Mutating a minibinder against an HMA2 domain

The starting design is a 90-residue minibinder with three helices, two of which lie against an HMA2 domain-containing protein from Streptomycetaceae. Every structure and binding effect described here is computed, and none has been measured.

The target sequence: MPSLLAAAAGYRSVDLDVRPRSVIPGRQRWDVKLVVGRPQAAEVLAALLRRLPGITEAQASPITGGVLVRHDARVRAADVGGLVRKAVTAMVEG

The starting binder: SLSEEEEEELKEIIKKLKKYYEAMRKLIEEEEYPEEMEALEDKFEEIEELLHDILYKGKDEKKNLKKLKEKWKKFEEKWEEVMKKLEEEQ

Here is the predicted structure of the unmutated complex.
């Protein structure tokens, strides 16, 4: 996984697997390809997200890669994507 | 535990569910994400939770499959309703 080289080219390799699906204040859906077919990874990702202050719900599907995040005002809507990407990176590098 | 017939029903639902998910993604990419799509996404998420319980937690498999089939029928009905509305807006 060429993480340092991908970062130098303007993305991390992990970011290529994380895409917004629908971004509504308080409720966002993301696609995280990495968890497709990996139920334990999906559970870890959901658990990491649920521990963040202001995240009121997090689900991740190993069937589709869909990730649902609900949040209150402690989390800005614009920051959710970064939180999802950081959680995915932590799973991969950790 | 599920019978062979119940397992085959489950496999068919999963196959179709993945196709619907990709179809919804294409609508999002085309910026055709109507207000009614949120209701579809909500029903889809309920279905995924039931599938997760059956496939990965082994939780009340026959009961959850029955509930899954009921929600699956309603999801497909809602899908056709939304797609018809989108076509009328063309």
């Amino acid at each position: 996984m060429p993480s340092l080289l991908a970062a130098a080219a303007g993305y991390r390799s992990v970011d290529l697997d994380v895409r917004p699906r629908s971004v509504i204040p308080g409720r966002q859906r993301w696609d995280v390809k990495l968890v497709v077919g990996r139920p334990q990874a999906a559970e870890v990702l959901a658990a990491l997200l649920r521990r963040l202050p202001g995240i009121t719900e997090a689900q991740a599907s190993p069937i589709t890669g869909g990730v649902l995040v609900r949040h209150d005002a402690r989390v800005r809507a614009a920051d959710v994507g970064g939180l999802v990407r950081k959680a995915v990176t932590a799973m991969v590098e950790g | 535990s599920l019978s062979e017939e119940e397992e085959e029903e489950l496999k068919e639902i999963i196959k179709k569910l993945k196709k619907y998910y990709e179809a919804m993604r294409k609508l999002i990419e085309e910026e055709e994400y109507p207000e009614e799509m949120e209701a579809l996404e909500d029903k889809f998420e309920e279905i995924e939770e039931l599938l997760h319980d059956i496939l990965y937690k082994g939780k009340d498999e026959k009961k959850n499959l029955k509930k899954l089939k009921e929600k699956w029928k309603k999801f497909e009905e809602k899908w056709e309703e939304v797609m018809k509305k989108l076509e009328e807006e063309q």

The binder's first helix sets Y21, R25 and I28 against the target's strands around R21 and D31, and Y33 in the following loop rests on target S22. Acidic residues on the second helix face the target's R21, R27 and R29. Further along, that helix lies over the target's P62, I63 and T64 loop. Each variant is built on the best design so far, the incumbent, and compared with it.

The first variant is M37V, at a second-helix methionine with no lasting target contact. Against the target, it makes for an unchanged binder in the prediction. The valine makes no lasting contact either, and the starting design remains the incumbent.

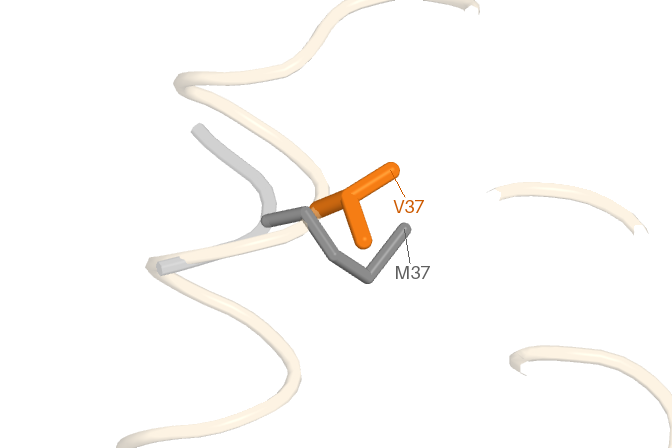
M37V, with no target residue near enough to draw; close-ups show the old side chain in gray, the new one in orange and target residues in blue. Only one of the repeated predictions is pictured each time, with dashes for its possible hydrogen bonds; the text follows the consensus of the predictions, so the two can differ.

E41V replaces a glutamate that forms a salt bridge with target R21 and leans on R29. In complex with the target, this variant is predicted to reduce affinity sharply. The model cannot place the binder with confidence, so there are no new contacts to read. A short, greasy side chain is probably a poor partner for these arginines.

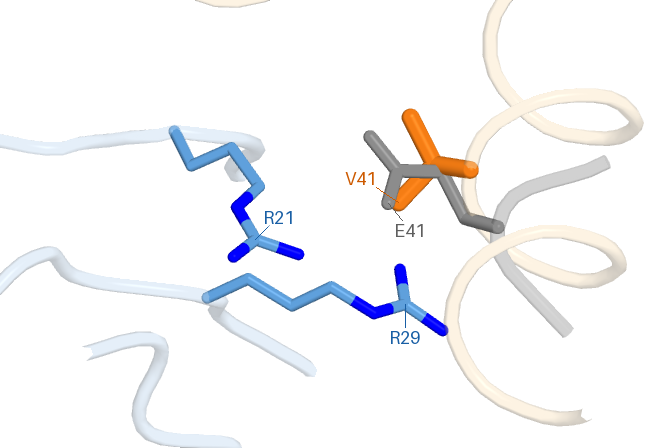
E41V beside target R21 and R29.

E45D/H52Q changes a glutamate paired with target R29 and a histidine resting on target P62. Applied to this binder, the pair is predicted to benefit binding, and it becomes the incumbent. D45 keeps the salt bridge and Q52 keeps the packing, while binder E41 gains a salt bridge to R29 and a hydrogen bond to target S22. The shorter acid may let the charges settle more comfortably, but neither mutation can be credited alone.

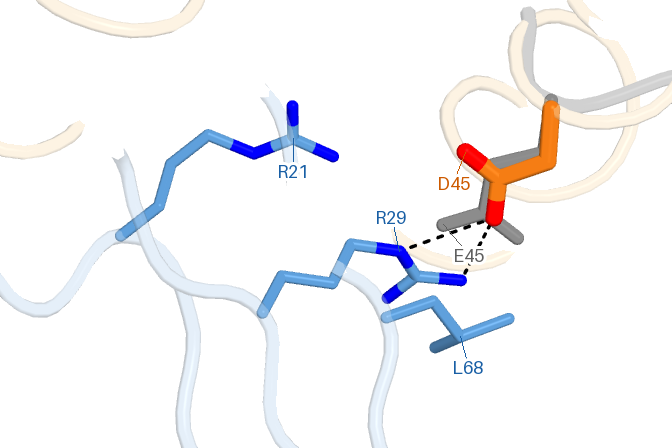
E45D with target R21, R29 and L68.

D45E/E48N lengthens the acid paired with target R29 again and alters a glutamate that hydrogen-bonds to target S61 and T64. Taken together, the mutations appear to strongly disfavor predicted binding. E45 still reaches R29 but also sits near the like charge of target E57, and N48 holds S61 while losing T64. Repulsion at 45 or the missing charge at 48 could be responsible.

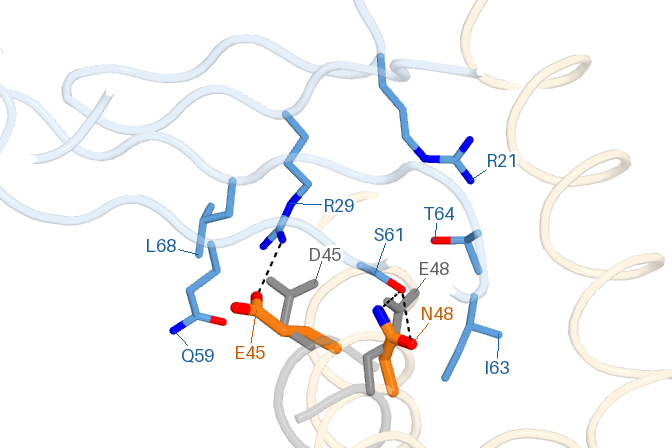
E48N and D45E among target residues including R29, S61 and T64.

K85E reverses a charge on the third helix, where the lysine has no regular contact with the target. The model reports essentially unaltered binding. The glutamate also stays clear of the interface, and the mutation is not kept.

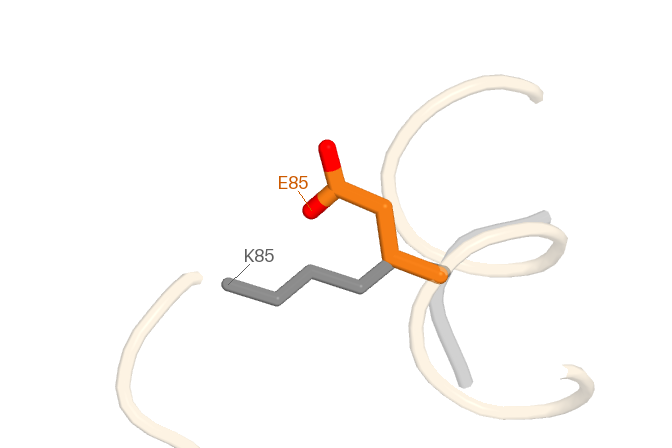
K85E, with no target residue close enough to show.

K18L swaps out a first-helix lysine lying against target I63. The predicted verdict is stabilizing for binding, so it joins the incumbent. Leucine packs on the same isoleucine, plausibly offering a better hydrophobic partner with no charge to bury. Elsewhere, binder Y21 gains a backbone hydrogen bond with target R21, and binder E41 trades its salt bridge to R21 for one to R27.

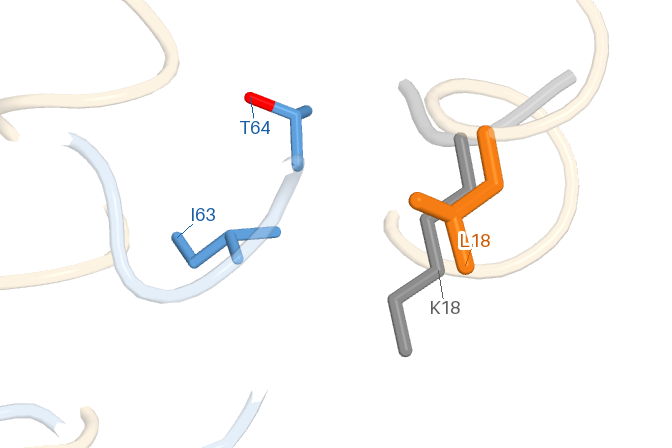
K18L next to target I63 and T64.

Y33L replaces the loop tyrosine that covers target S22 and I24. It makes for a much worse binder in the model. Leucine keeps no steady hold on the target, and the backbone hydrogen bond between binder Y21 and target R21 disappears too. The long aromatic side chain seems necessary to span the gap from this loop.

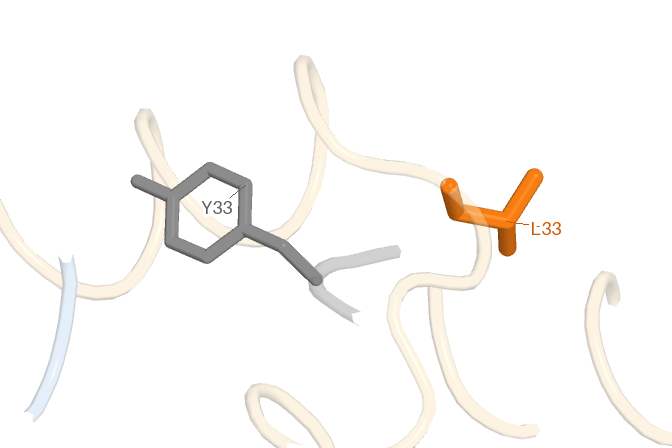
Y33L, with the old binder laid onto the new pose and no target residue near enough to draw.

R25W/Q52E changes an arginine that pairs with target D31, despite the nearby positive charges of R19 and R21, and a glutamine that packs on target P62 and I63. This variant is expected to lower affinity severely. W25 lies against target R21 and R29 but gives up the salt bridge, and E52 touches only P62. Losing the D31 pairing may be costly, as may placing a charge beside a hydrophobic loop; the two effects cannot be separated.

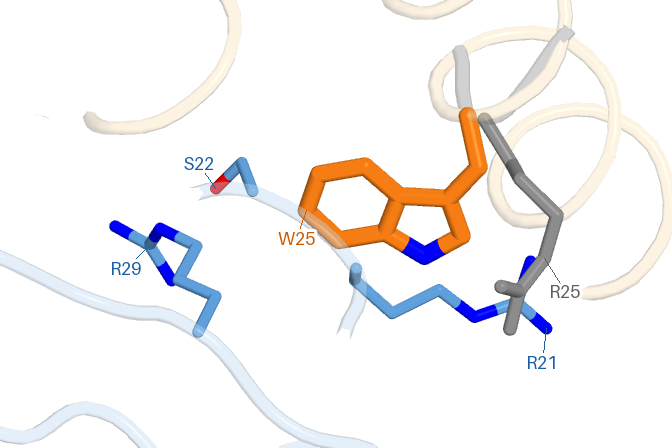
R25W with target R21, S22 and R29, the old binder laid onto the new pose.

E48D shortens the glutamate that hydrogen-bonds to target S61 and T64 and packs on T64. It is predicted to be beneficial for binding and is carried forward. Aspartate keeps only the S61 bond, but binder Y21 gains a hydrogen bond to target R21, and binder R25 gains one to the backbone of target P20. A shorter acid may let the first helix seat better. Asparagine is similar in size, so its earlier showing could reflect either its lack of charge or the accompanying D45E.

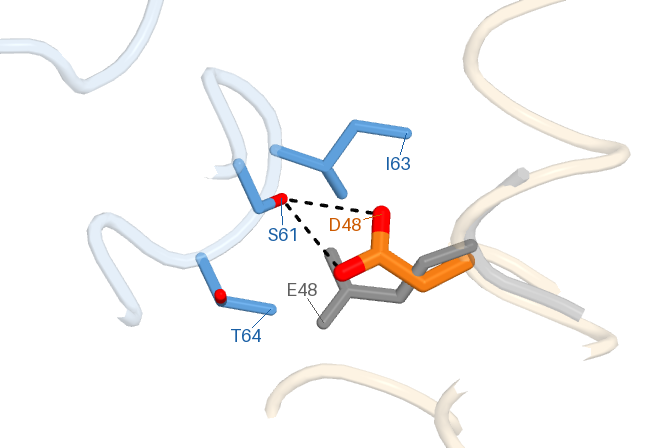
E48D against target S61, I63 and T64.

E41S removes the glutamate that now bridges target R27 and R29. Taken on its own, it appears to disfavor binding in the model. Serine still touches R29 but forms no salt bridge. Binder E38 and D42 pair with R29 instead, while binder Y33 loses its packing on target S22 and I24. Together with the valine result, this suggests that position 41 needs an acid its neighbors cannot fully replace.

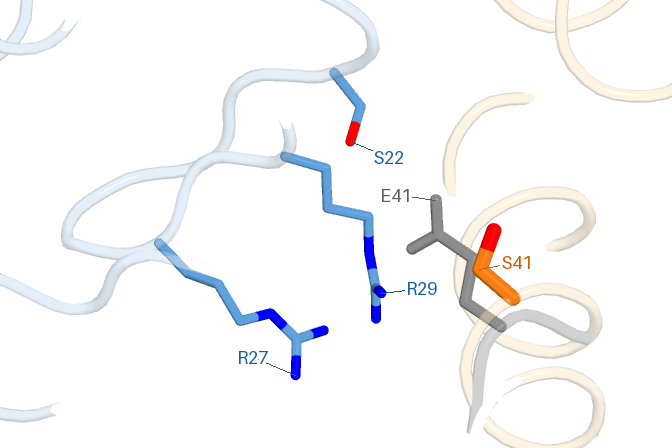
E41S with target S22, R27 and R29.

M24L/P34N alters a methionine that only grazes target R21 and a loop proline with no consistent target contact. The model points to badly impaired binding. The new residues touch the target no more than the old ones did, though binder R25 loses its bond to target P20 and binder E41 shifts from target R27 to R21. Direct contacts explain little here. Changes in the binder's core packing or loop stiffness are possible causes.

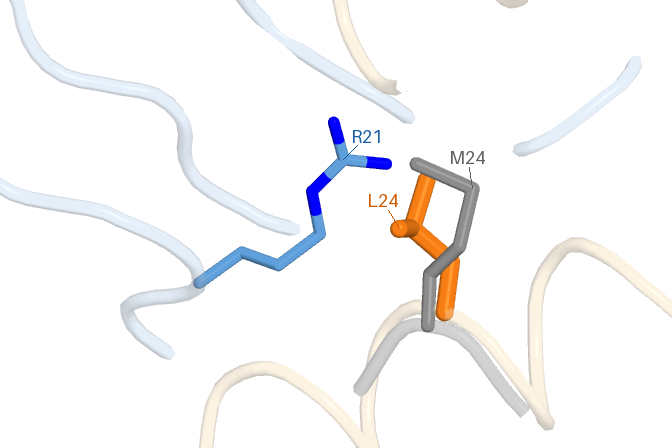
M24L near target R21, with the old binder laid onto the new pose.

I28S/P34N combines the same proline mutation with the removal of an isoleucine that packs on target R21. The computed verdict is destabilizing for binding. Serine scarcely reaches R21, and binder Y33 loses a hydrogen bond to target R27. Less cover for the arginine or a looser loop could each account for the drop.

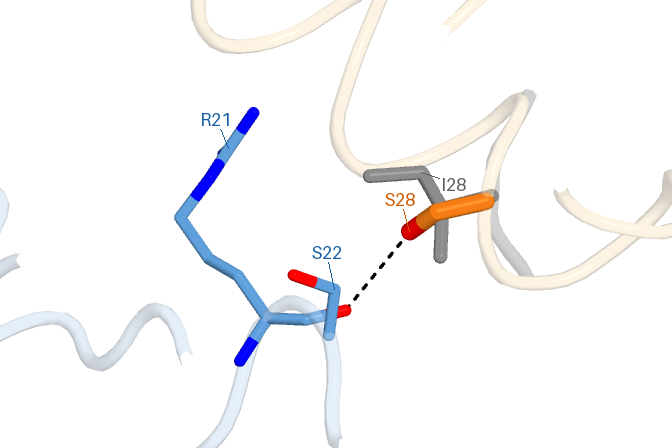
I28S beside target R21 and S22.

Y21F removes the hydroxyl from a tyrosine that hydrogen-bonds to target R21 and D31 and packs on both, as well as on T64. The prediction is a far worse binder. Phenylalanine still lies on R21 and T64, but the hydrogen bonds and the D31 contact are gone. The hydroxyl probably anchors this ring, and without it the charged target groups face a nonpolar surface.

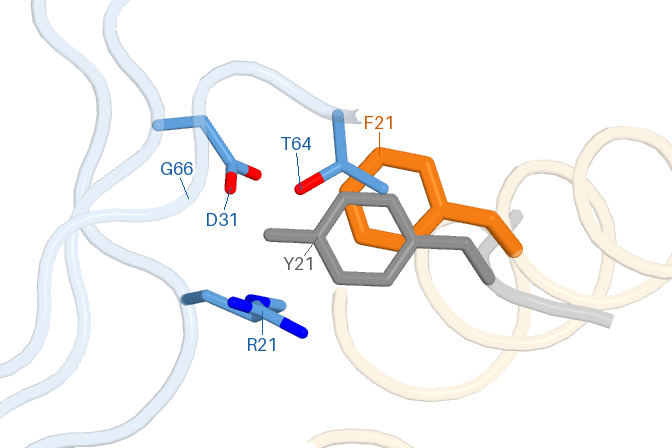
Y21F among target R21, D31, T64 and G66.

I28S/W79Y again trims the isoleucine on target R21, this time alongside a third-helix tryptophan that makes no sustained target contact. The variant is predicted to reduce affinity greatly. S28 only brushes R21, Y79 stays off the target, and the bonds from binder R25 to target P20 and from binder Y33 to target R27 are lost. Both variants containing I28S fare poorly, but neither isolates it, and W79Y could disturb the binder's own fold.

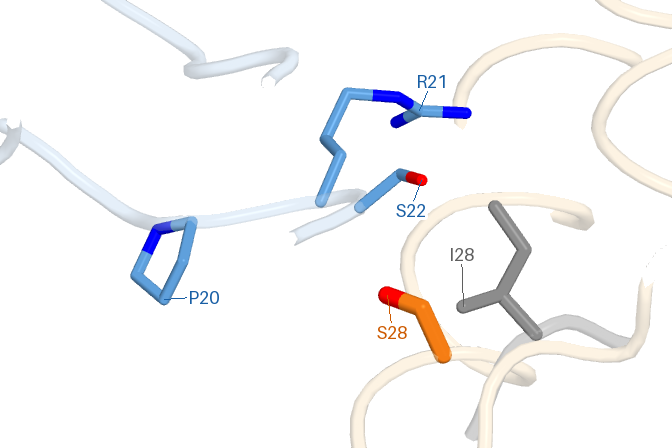
I28S with target P20, R21 and S22.

D45E/Q52H restores the starting residues at the aspartate paired with target R29 and the glutamine on target P62 and I63. Applied to the incumbent, it is predicted to be highly detrimental to binding. E45 keeps its salt bridge but again approaches target E57, and H52 touches P62 without I63. This supports the value of D45 and Q52 as a pair. The repulsion is a plausible contributor, having appeared in both D45E variants.

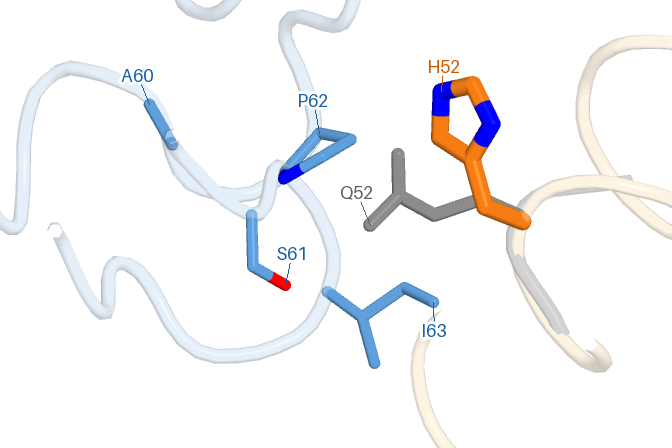
Q52H along target A60, S61, P62 and I63.

Y21Q puts an amide in place of the tyrosine that ties together target R21, D31 and T64. By itself, it appears to disfavor computed binding, though less than Y21F does. Glutamine hydrogen-bonds to D31 and the backbone of T64 and packs on both, but loses R21. The comparison suggests that polar bonding matters most here, with tyrosine adding the ring and reach to engage the arginine as well.

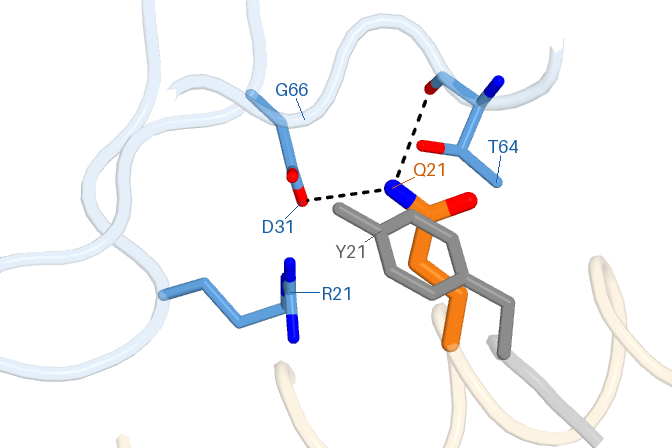
Y21Q with target R21, D31, T64 and G66.

I14V trims a first-helix isoleucine that has no persistent target contact. Modelled binding is about the same. Valine also stays off the target, and although a few contacts shift elsewhere, the incumbent stands.

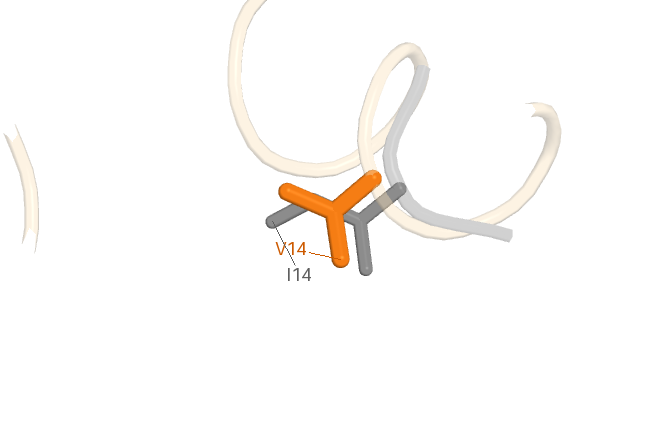
I14V, with no target residue within drawing distance.

I28Y enlarges the isoleucine resting on target R21. The predicted effect is destabilizing for binding. Tyrosine packs on target R21, S22 and V23 and hydrogen-bonds to the V23 backbone, but binder Y33 loses its contacts with target S22 and R27. The new ring may displace its neighbor, so a broader footprint at one position comes at another's expense.

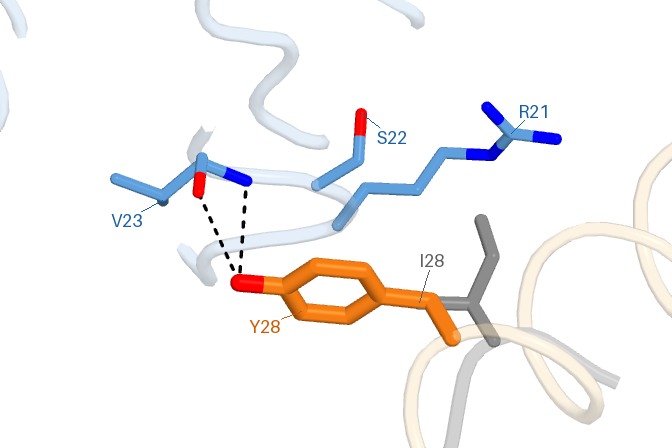
I28Y against target R21, S22 and V23.

The best design overall carries K18L/E45D/E48D/H52Q. It is predicted to bind far better than the starting design, with a confidently modelled interface.

Its sequence: SLSEEEEEELKEIIKKLLKYYEAMRKLIEEEEYPEEMEALEDKFDEIDELLQDILYKGKDEKKNLKKLKEKWKKFEEKWEEVMKKLEEEQ

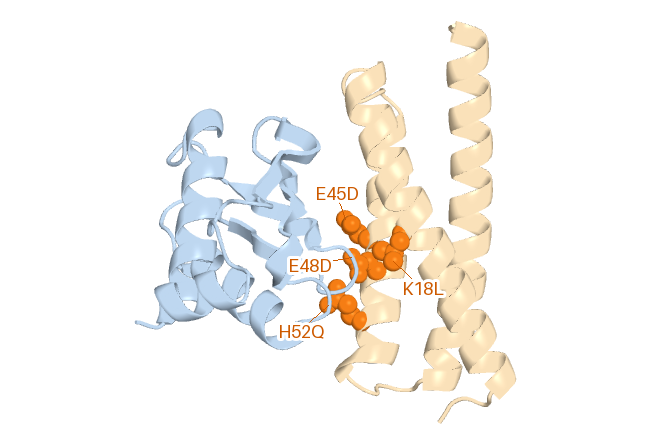
The final complex, with the target in pale blue, the binder in pale orange and the side chains that differ from the start as orange spheres.

For this target, the predictions favor a binder with tyrosine at 21, bonded to target R21 and D31, and tyrosine at 33, covering target S22 and I24. The target's R27 and R29 call for acids, with glutamate at binder position 41 supported by E38 and D45. Aspartate is preferred at 48, facing target S61. Around the target's P62, I63 and T64 loop, the favored design offers uncharged side chains: F44, L51, Q52 and Y56, along with leucine at 18, although that leucine's contact is not consistent across the models. Binder R25 and I28 are worth keeping, as is the pairing of D45 with Q52, though the evidence for these comes mostly from double mutations.

The predictions argue against removing the acid at 41, replacing either of the two anchoring tyrosines, putting a bulky ring at 28 or extending an acid toward target E57. Single mutations away from the interface, at 14, 37 and 85, bring no predicted gain, and the variants that alter M24, P34 or W79 give reason for caution with residues that may shape the binder itself.